A binder for the acyl carrier protein of Coprococcus catus faces a site of mixed chemistry. Aspartates, which are costly to strip of water without a polar partner, lie among methionines and other nonpolar side chains, and the surface runs across both loop and helix. The binder here is a nanobody (VHH), numbered sequentially along its chain and not by an antibody scheme. All structures and outcomes come from a computer model's assessment of the interface, so binding is predicted and never measured.

Target sequence: MTRDQVKDIVFRTFTDVIADDEIEITEDSGIMDDLDMDSIEMQEVFSDLEEEFEVEILDSMLKRMITIGDVIDVMTELQGKAD

Starting nanobody: EVQLQASGGGLVQAGGSLRLSCAASGRTISLLPMAWFRQAPGKEREFVTAINDDGSSTSYTDSVKGRFTISRDNAKNTVYLEMNSLKPEDTAVYYCATSPWVNPRYIDQPTGWLYWGQGTQVTVSS

The site includes the target's loop residues M32, D36, M37 and D38 and its helical residues S39, I40, M42, Q43, D59, L62 and K63. The nanobody's CDR3 covers the loop and the helix beginning around S39, while CDR1 and CDR2 reach the target's D59 and K63. Every change is made in the nanobody, and each trial is compared with the parent, the best design up to that point.

Trial 1 combines L31Y in CDR1 with N103Y, G112Y and L114Y in CDR3, and the variant is a poorer predicted binder. The model cannot place it with confidence, so its contacts are unknown. In the parent, N103 hydrogen-bonds to the backbone of the target's M32 and M37, and L114 rests against the target's Q43. L31 and G112 form backbone hydrogen bonds to the target's K63 and S39, respectively. Tyrosines may crowd these close approaches, but no single change can be blamed.

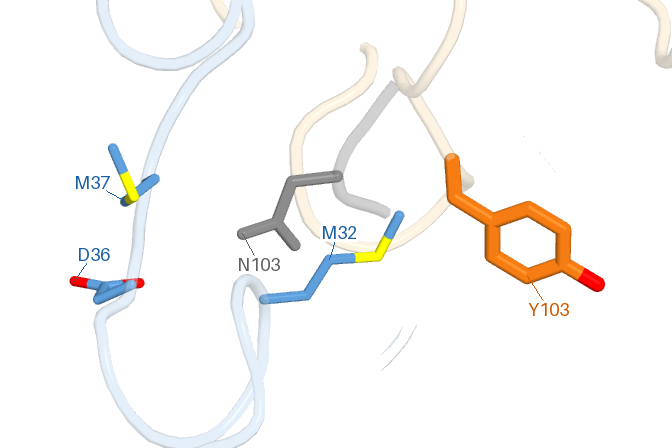
N103Y, laid onto the parent's pose, beside target M32, D36 and M37; in the close-ups the old side chain is gray, the new one orange and the target blue. Here and below, any dashes link polar atoms that lie close in one sampled model; a bond that most other predictions lack is treated as absent in the text.

Trial 2 makes W101M in CDR3, giving a better predicted binder that becomes the parent. The tryptophan spreads over the target's I31, M32, M37, D38, S39 and M42. Methionine keeps M32, M42 and the backbone hydrogen bond to S39, and trades the rest for the target's F46 and L62. A slender, flexible chain probably fits among these nonpolar residues more easily than a rigid indole.

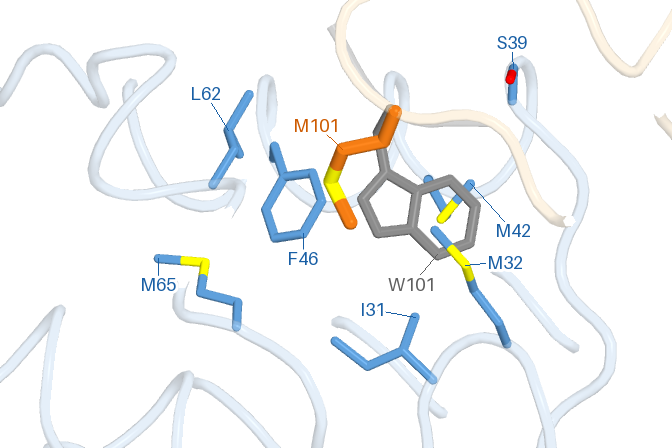
W101M with target I31, M32, S39, M42, F46, L62 and M65.

Trial 3 tests M101V at the same position, and the result is a poorer predicted binder. Valine retains the target's M32 and L62 and the backbone bond to S39, but no longer reaches M42 or F46. The nanobody's R27 also stops lying against the target's D59. Hydrophobicity alone seems insufficient here, since the short, branched side chain fills less of the space. Methionine stays.

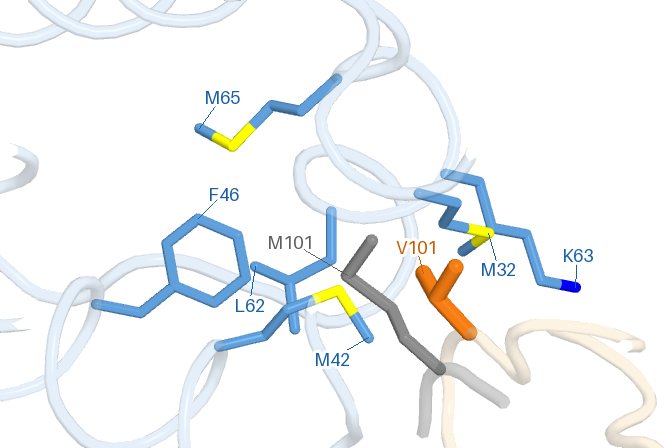
M101V with target M32, M42, F46, L62, K63 and M65.

In trial 4, T28S in CDR1 yields a better predicted binder and is carried forward. Neither threonine nor serine makes lasting contact with the target. Nearby, the nanobody's L31 settles against the target's D59, S60 and K63, while R27 loses its close packing with D59. In CDR3, Y106 loses a hydrogen bond to the backbone of the target's D36, and T111 loses one to D38. Removing a methyl group may let CDR1 sit differently, but these mixed shifts do not clearly explain the gain.

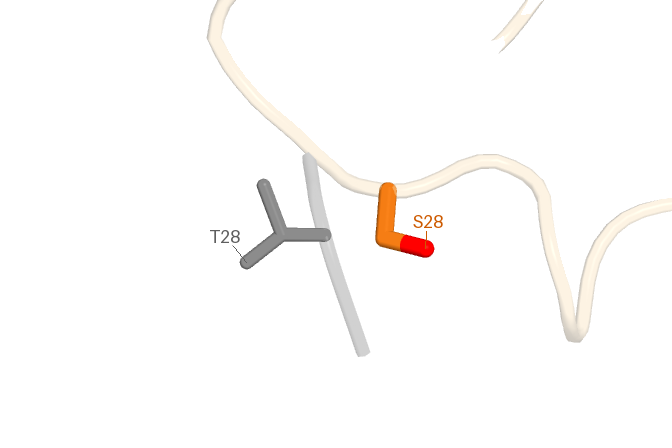
T28S, with no target residue close enough to be drawn.

Trial 5 introduces L31D in CDR1, and the variant is neither a better nor a poorer predicted binder. Leucine lies along the target's D59, S60 and K63, whereas aspartate engages only K63, through packing, a backbone hydrogen bond and a salt bridge. The nanobody's D53 loses its own salt bridge to that lysine, so one ion pair appears simply to replace another. Y106 and T111 regain their lost hydrogen bonds, while L114 withdraws from the target's S39 and I40. The parent is kept.

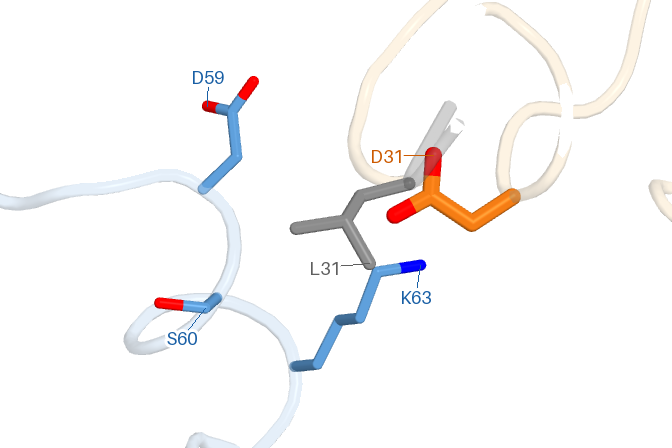
L31D with target D59, S60 and K63.

Y106Q, the CDR3 change of trial 6, makes a poorer predicted binder. Tyrosine hydrogen-bonds to the target's D36 and lies against both D36 and D38, but glutamine keeps only the D38 contact. The neighbouring R105 also loses its packing with D36, and a new bond from the nanobody's N103 to that aspartate evidently does not compensate. The ring probably supplies a broad surface while holding its hydroxyl in position, which a flexible amide does less well.

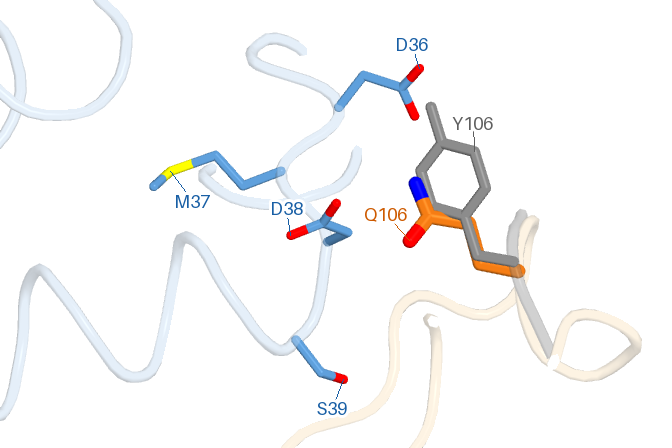
Y106Q with target D36, M37, D38 and S39.

Trial 7 pairs L31Y in CDR1 with Y106N in CDR3, producing a far poorer predicted binder. No reliable binding arrangement emerges. The pair removes both the leucine beside the target's D59, S60 and K63 and the tyrosine over its D36 and D38. Losing that ring is a plausible cost, given trial 6, but the new tyrosine at position 31 may also contribute.

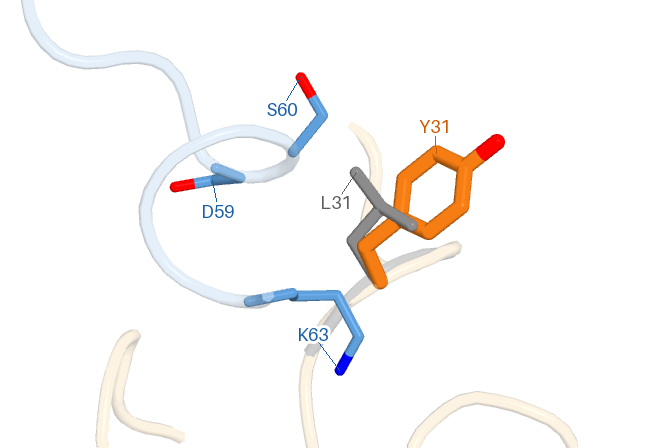
L31Y, laid onto the parent's pose, with target D59, S60 and K63.

Trial 8 brings together D53E in CDR2 and P100V, N103S and R105D in CDR3; this is a far poorer predicted binder. Its position on the target is uncertain, leaving only the parent's contacts as a guide. There, D53 pairs with the target's K63, P100 grazes Q43, D59 and L62, and N103 bonds to the backbone of M32 and M37. R105 forms a salt bridge with the target's D36 and a hydrogen bond to the backbone of D33. An aspartate at 105 would be expected to repel D36, and losing proline may loosen CDR3, but the effects cannot be separated.

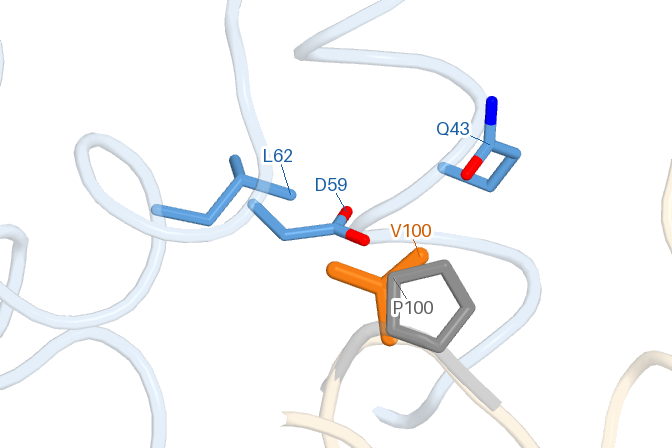
P100V, laid onto the parent's pose, with target Q43, D59 and L62.

With T111S in CDR3, trial 9 gives an essentially equivalent predicted binder, and the parent stands. Threonine only brushes the target's S39 and I40, and serine is similarly light against D38, S39 and I40. The hydroxyl is conserved, and the methyl group appears to contribute little in this parent.

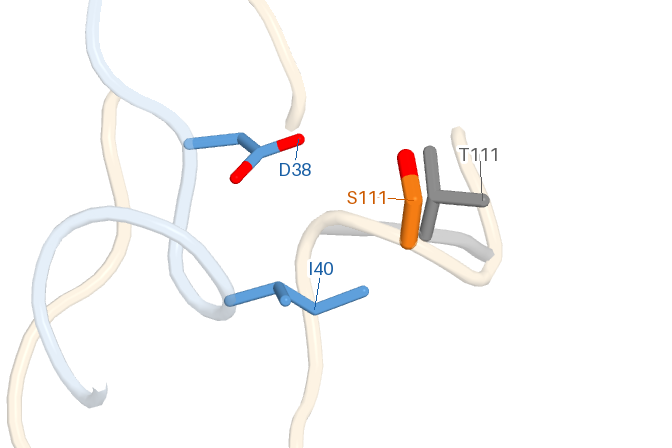
T111S with target D38 and I40.

Trial 10 makes R105K in CDR3, and the variant is about as good a predicted binder as the parent, which is retained. Lysine preserves the salt bridge to the target's D36 and the bond to the D33 backbone, though not arginine's packing against D36. The nanobody's Y106 exchanges its hydrogen bond and packing with D36 for a bond to that residue's backbone, and T111 gains contact with the target's I40. Either cation seems able to serve this acidic loop.

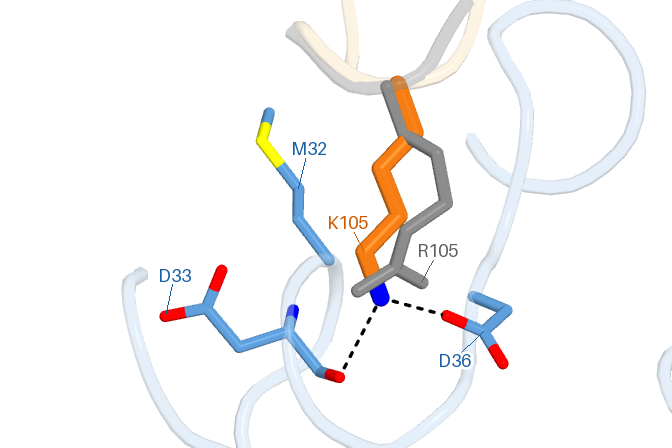
R105K with target M32, D33 and D36.

Trial 11 combines L31D and L32Y in CDR1 with R105N and Q109K in CDR3. The variant is a better predicted binder, and all four changes pass into the parent. The nanobody's L32 hardly reaches the target's D59, whereas Y32 lies against it and forms a hydrogen bond. D31 replaces leucine's packing with a backbone bond to the target's K63. N105 gives up arginine's salt bridge, packing and D33 bond but hydrogen-bonds to the target's D36, and position 109 stays clear of the target. Elsewhere, Y106 gains a bond to the D36 backbone, T111 engages D38, and M101 loses F46. Tyrosine suits an exposed carboxylate, making Y32 an attractive explanation, but its effect is not isolated.

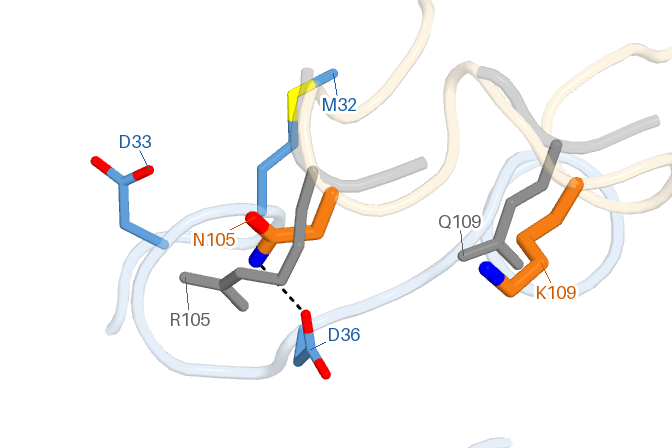
R105N and Q109K with target M32, D33 and D36.

In trial 12, Y32W in CDR1 accompanies Y106K, K109L and T111N in CDR3, and a poorer predicted binder results. W32 reproduces tyrosine's contacts with the target's D59, and position 109 remains out of contact. K106 still covers the target's D36, M37 and D38, but substitutes a salt bridge for tyrosine's hydrogen bonds to D36. N111 keeps the I40 packing while losing threonine's D38 contacts and its main-chain bonds with S39 and I40. N105 also releases D36, although M101 recovers F46. The added ion pair may be inadequate payment for a disrupted hydrogen-bond network.

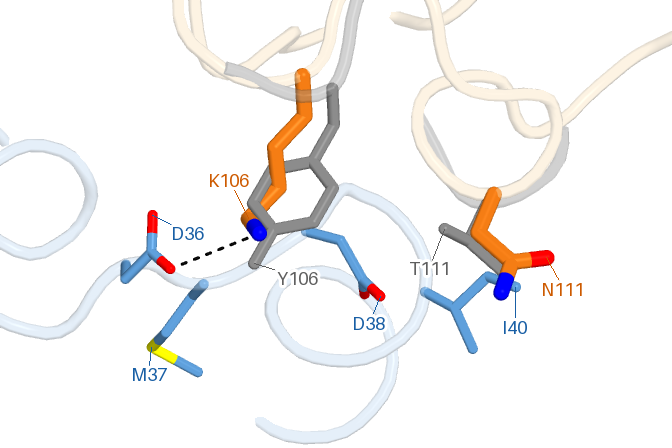
Y106K and T111N with target D36, M37, D38 and I40.

Trial 13 places L114P in CDR3, which makes the nanobody a far poorer predicted binder. The model finds no convincing complex. Leucine rests on the target's helical Q43, while proline has less reach, restricts the backbone and lacks an amide hydrogen. The damage may therefore extend beyond that contact to the shape of CDR3.

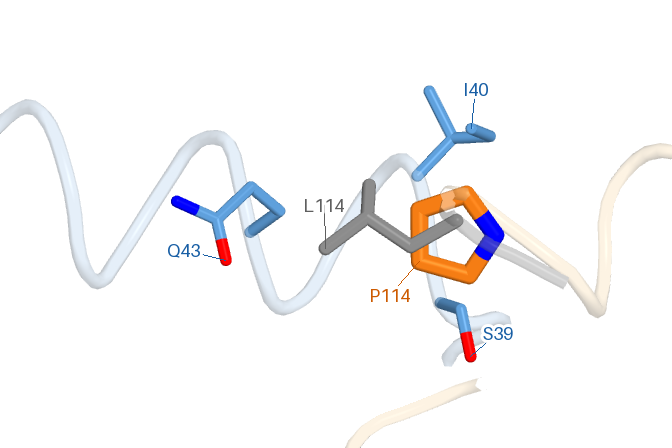
L114P, laid onto the parent's pose, with target S39, I40 and Q43.

The CDR3 changes G112F and L114F together, in trial 14, give a far poorer predicted binder. Again the complex is too uncertain to supply contacts. In the parent, G112 comes close enough to the target's S39 for a backbone hydrogen bond, and L114 meets Q43. As in trial 1, aromatic rings may not fit against this helix, although G112 is never changed alone.

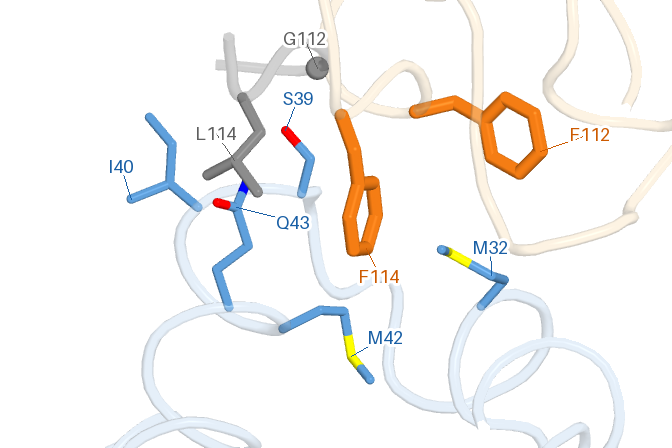
L114F and G112F with target M32, S39, I40, M42 and Q43.

Trial 15 makes M101F, N105R, I107E and K109Q, all in CDR3, and the design is a poorer predicted binder. F101 keeps the target's L62 and the backbone bond to S39, and adds packing with S39, M42 and F46, but loses M32. R105 replaces asparagine's hydrogen bond to the target's D36 with packing and a salt bridge. Positions 107 and 109 do not engage the target before or after. The contacts do not account for the decline, which could reflect the ring's rigidity or the added negative charge near an acidic protein.

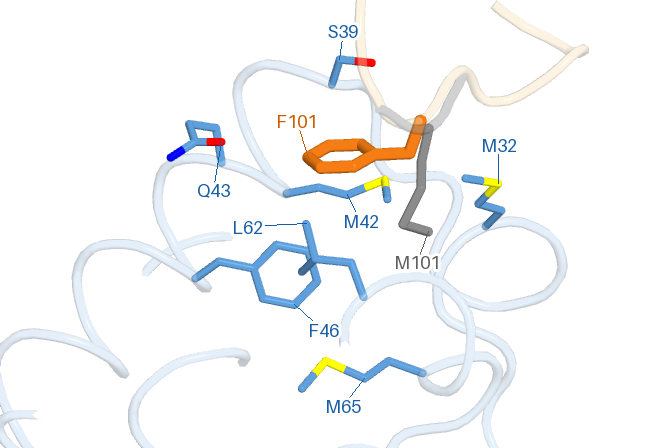
M101F with target M32, S39, M42, Q43, F46, L62 and M65.

Trial 16 changes CDR1 by R27H, and the outcome is a far poorer predicted binder. Arginine forms a salt bridge with the target's D59, which the shorter, mostly neutral histidine only skims. In CDR3, S99 and M101 lose their hydrogen bonds to the target's S39, and T111 loses its bond to D38. New contacts from the nanobody's Y32, M101 and N103 to the target's K63, F46 and D36, respectively, do not make up for this. The salt bridge probably helps orient the whole nanobody.

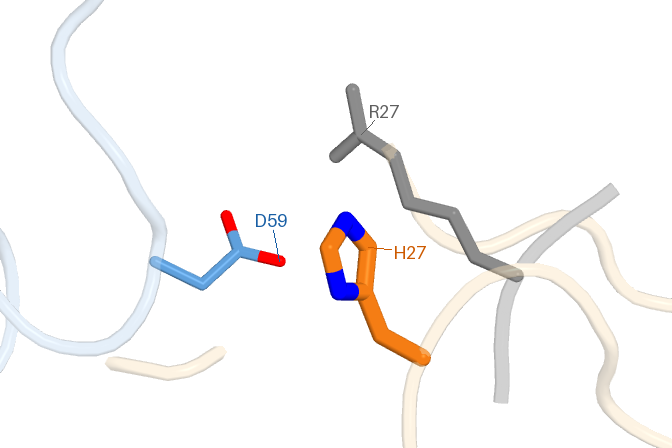
R27H with target D59.

Trial 17 joins M34A in CDR1 to W113Y in CDR3; the variant is a better predicted binder, and both changes are kept. The nanobody's position 34 has no persistent target contact, and either aromatic at 113 only brushes the target's S39 and I40. The sole difference in contacts is that Y106 leaves the target's M37, which does not explain the gain. The smaller side chains may alter how the nanobody supports its loops.

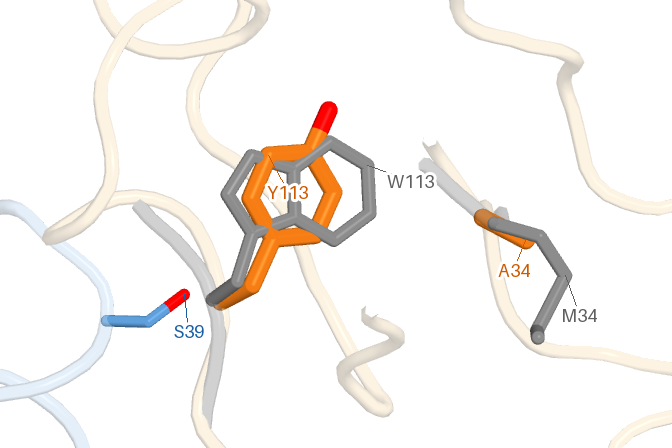
W113Y and M34A with target S39.

The best design overall is that of trial 17, which carries T28S, L31D, L32Y, M34A, W101M, R105N, Q109K and W113Y. It is a far better predicted binder than the starting nanobody, and its interface is modelled with confidence.

Final nanobody: EVQLQASGGGLVQAGGSLRLSCAASGRSISDYPAAWFRQAPGKEREFVTAINDDGSSTSYTDSVKGRFTISRDNAKNTVYLEMNSLKPEDTAVYYCATSPMVNPNYIDKPTGYLYWGQGTQVTVSS

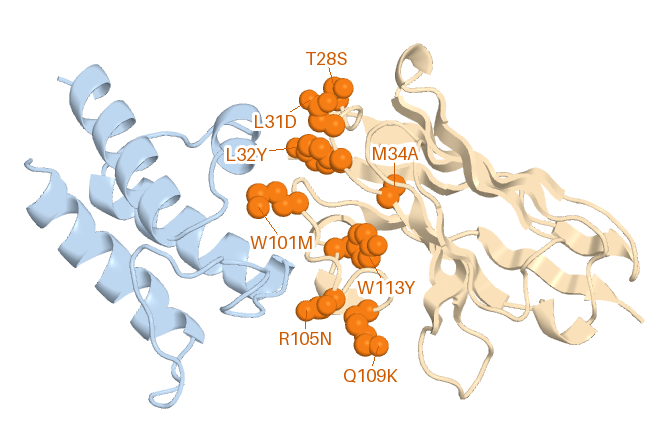
The whole final complex, with the target pale blue, the nanobody pale orange and side chains that differ from the start as orange spheres.

The predictions favor a binder with a long, flexible, nonpolar side chain at position 101, where methionine meets the target's M32 and L62 and outperforms both tryptophan and valine. At the target's D59, they favor arginine at 27, accompanied in the best design by tyrosine at 32. The target's acidic loop is best served by hydrogen bonds, from Y106 and N105 to D36, T111 to D38, and N103 to the backbone of M32 and M37. A positive charge at 105 is acceptable but not required. The target's S39 is held by the nanobody's S99 and the backbones of M101, T111 and G112, with L114 covering the helix out to Q43.

The predictions argue most directly against histidine at 27, valine at 101, glutamine at 106 and proline at 114. Aromatics at 31, 112 or 114 and an acid at 105 are also suspect, though they appear only in combinations. Finally, a new salt bridge does not guarantee better predicted binding, while smaller side chains with little or no target contact, such as serine at 28, can improve it.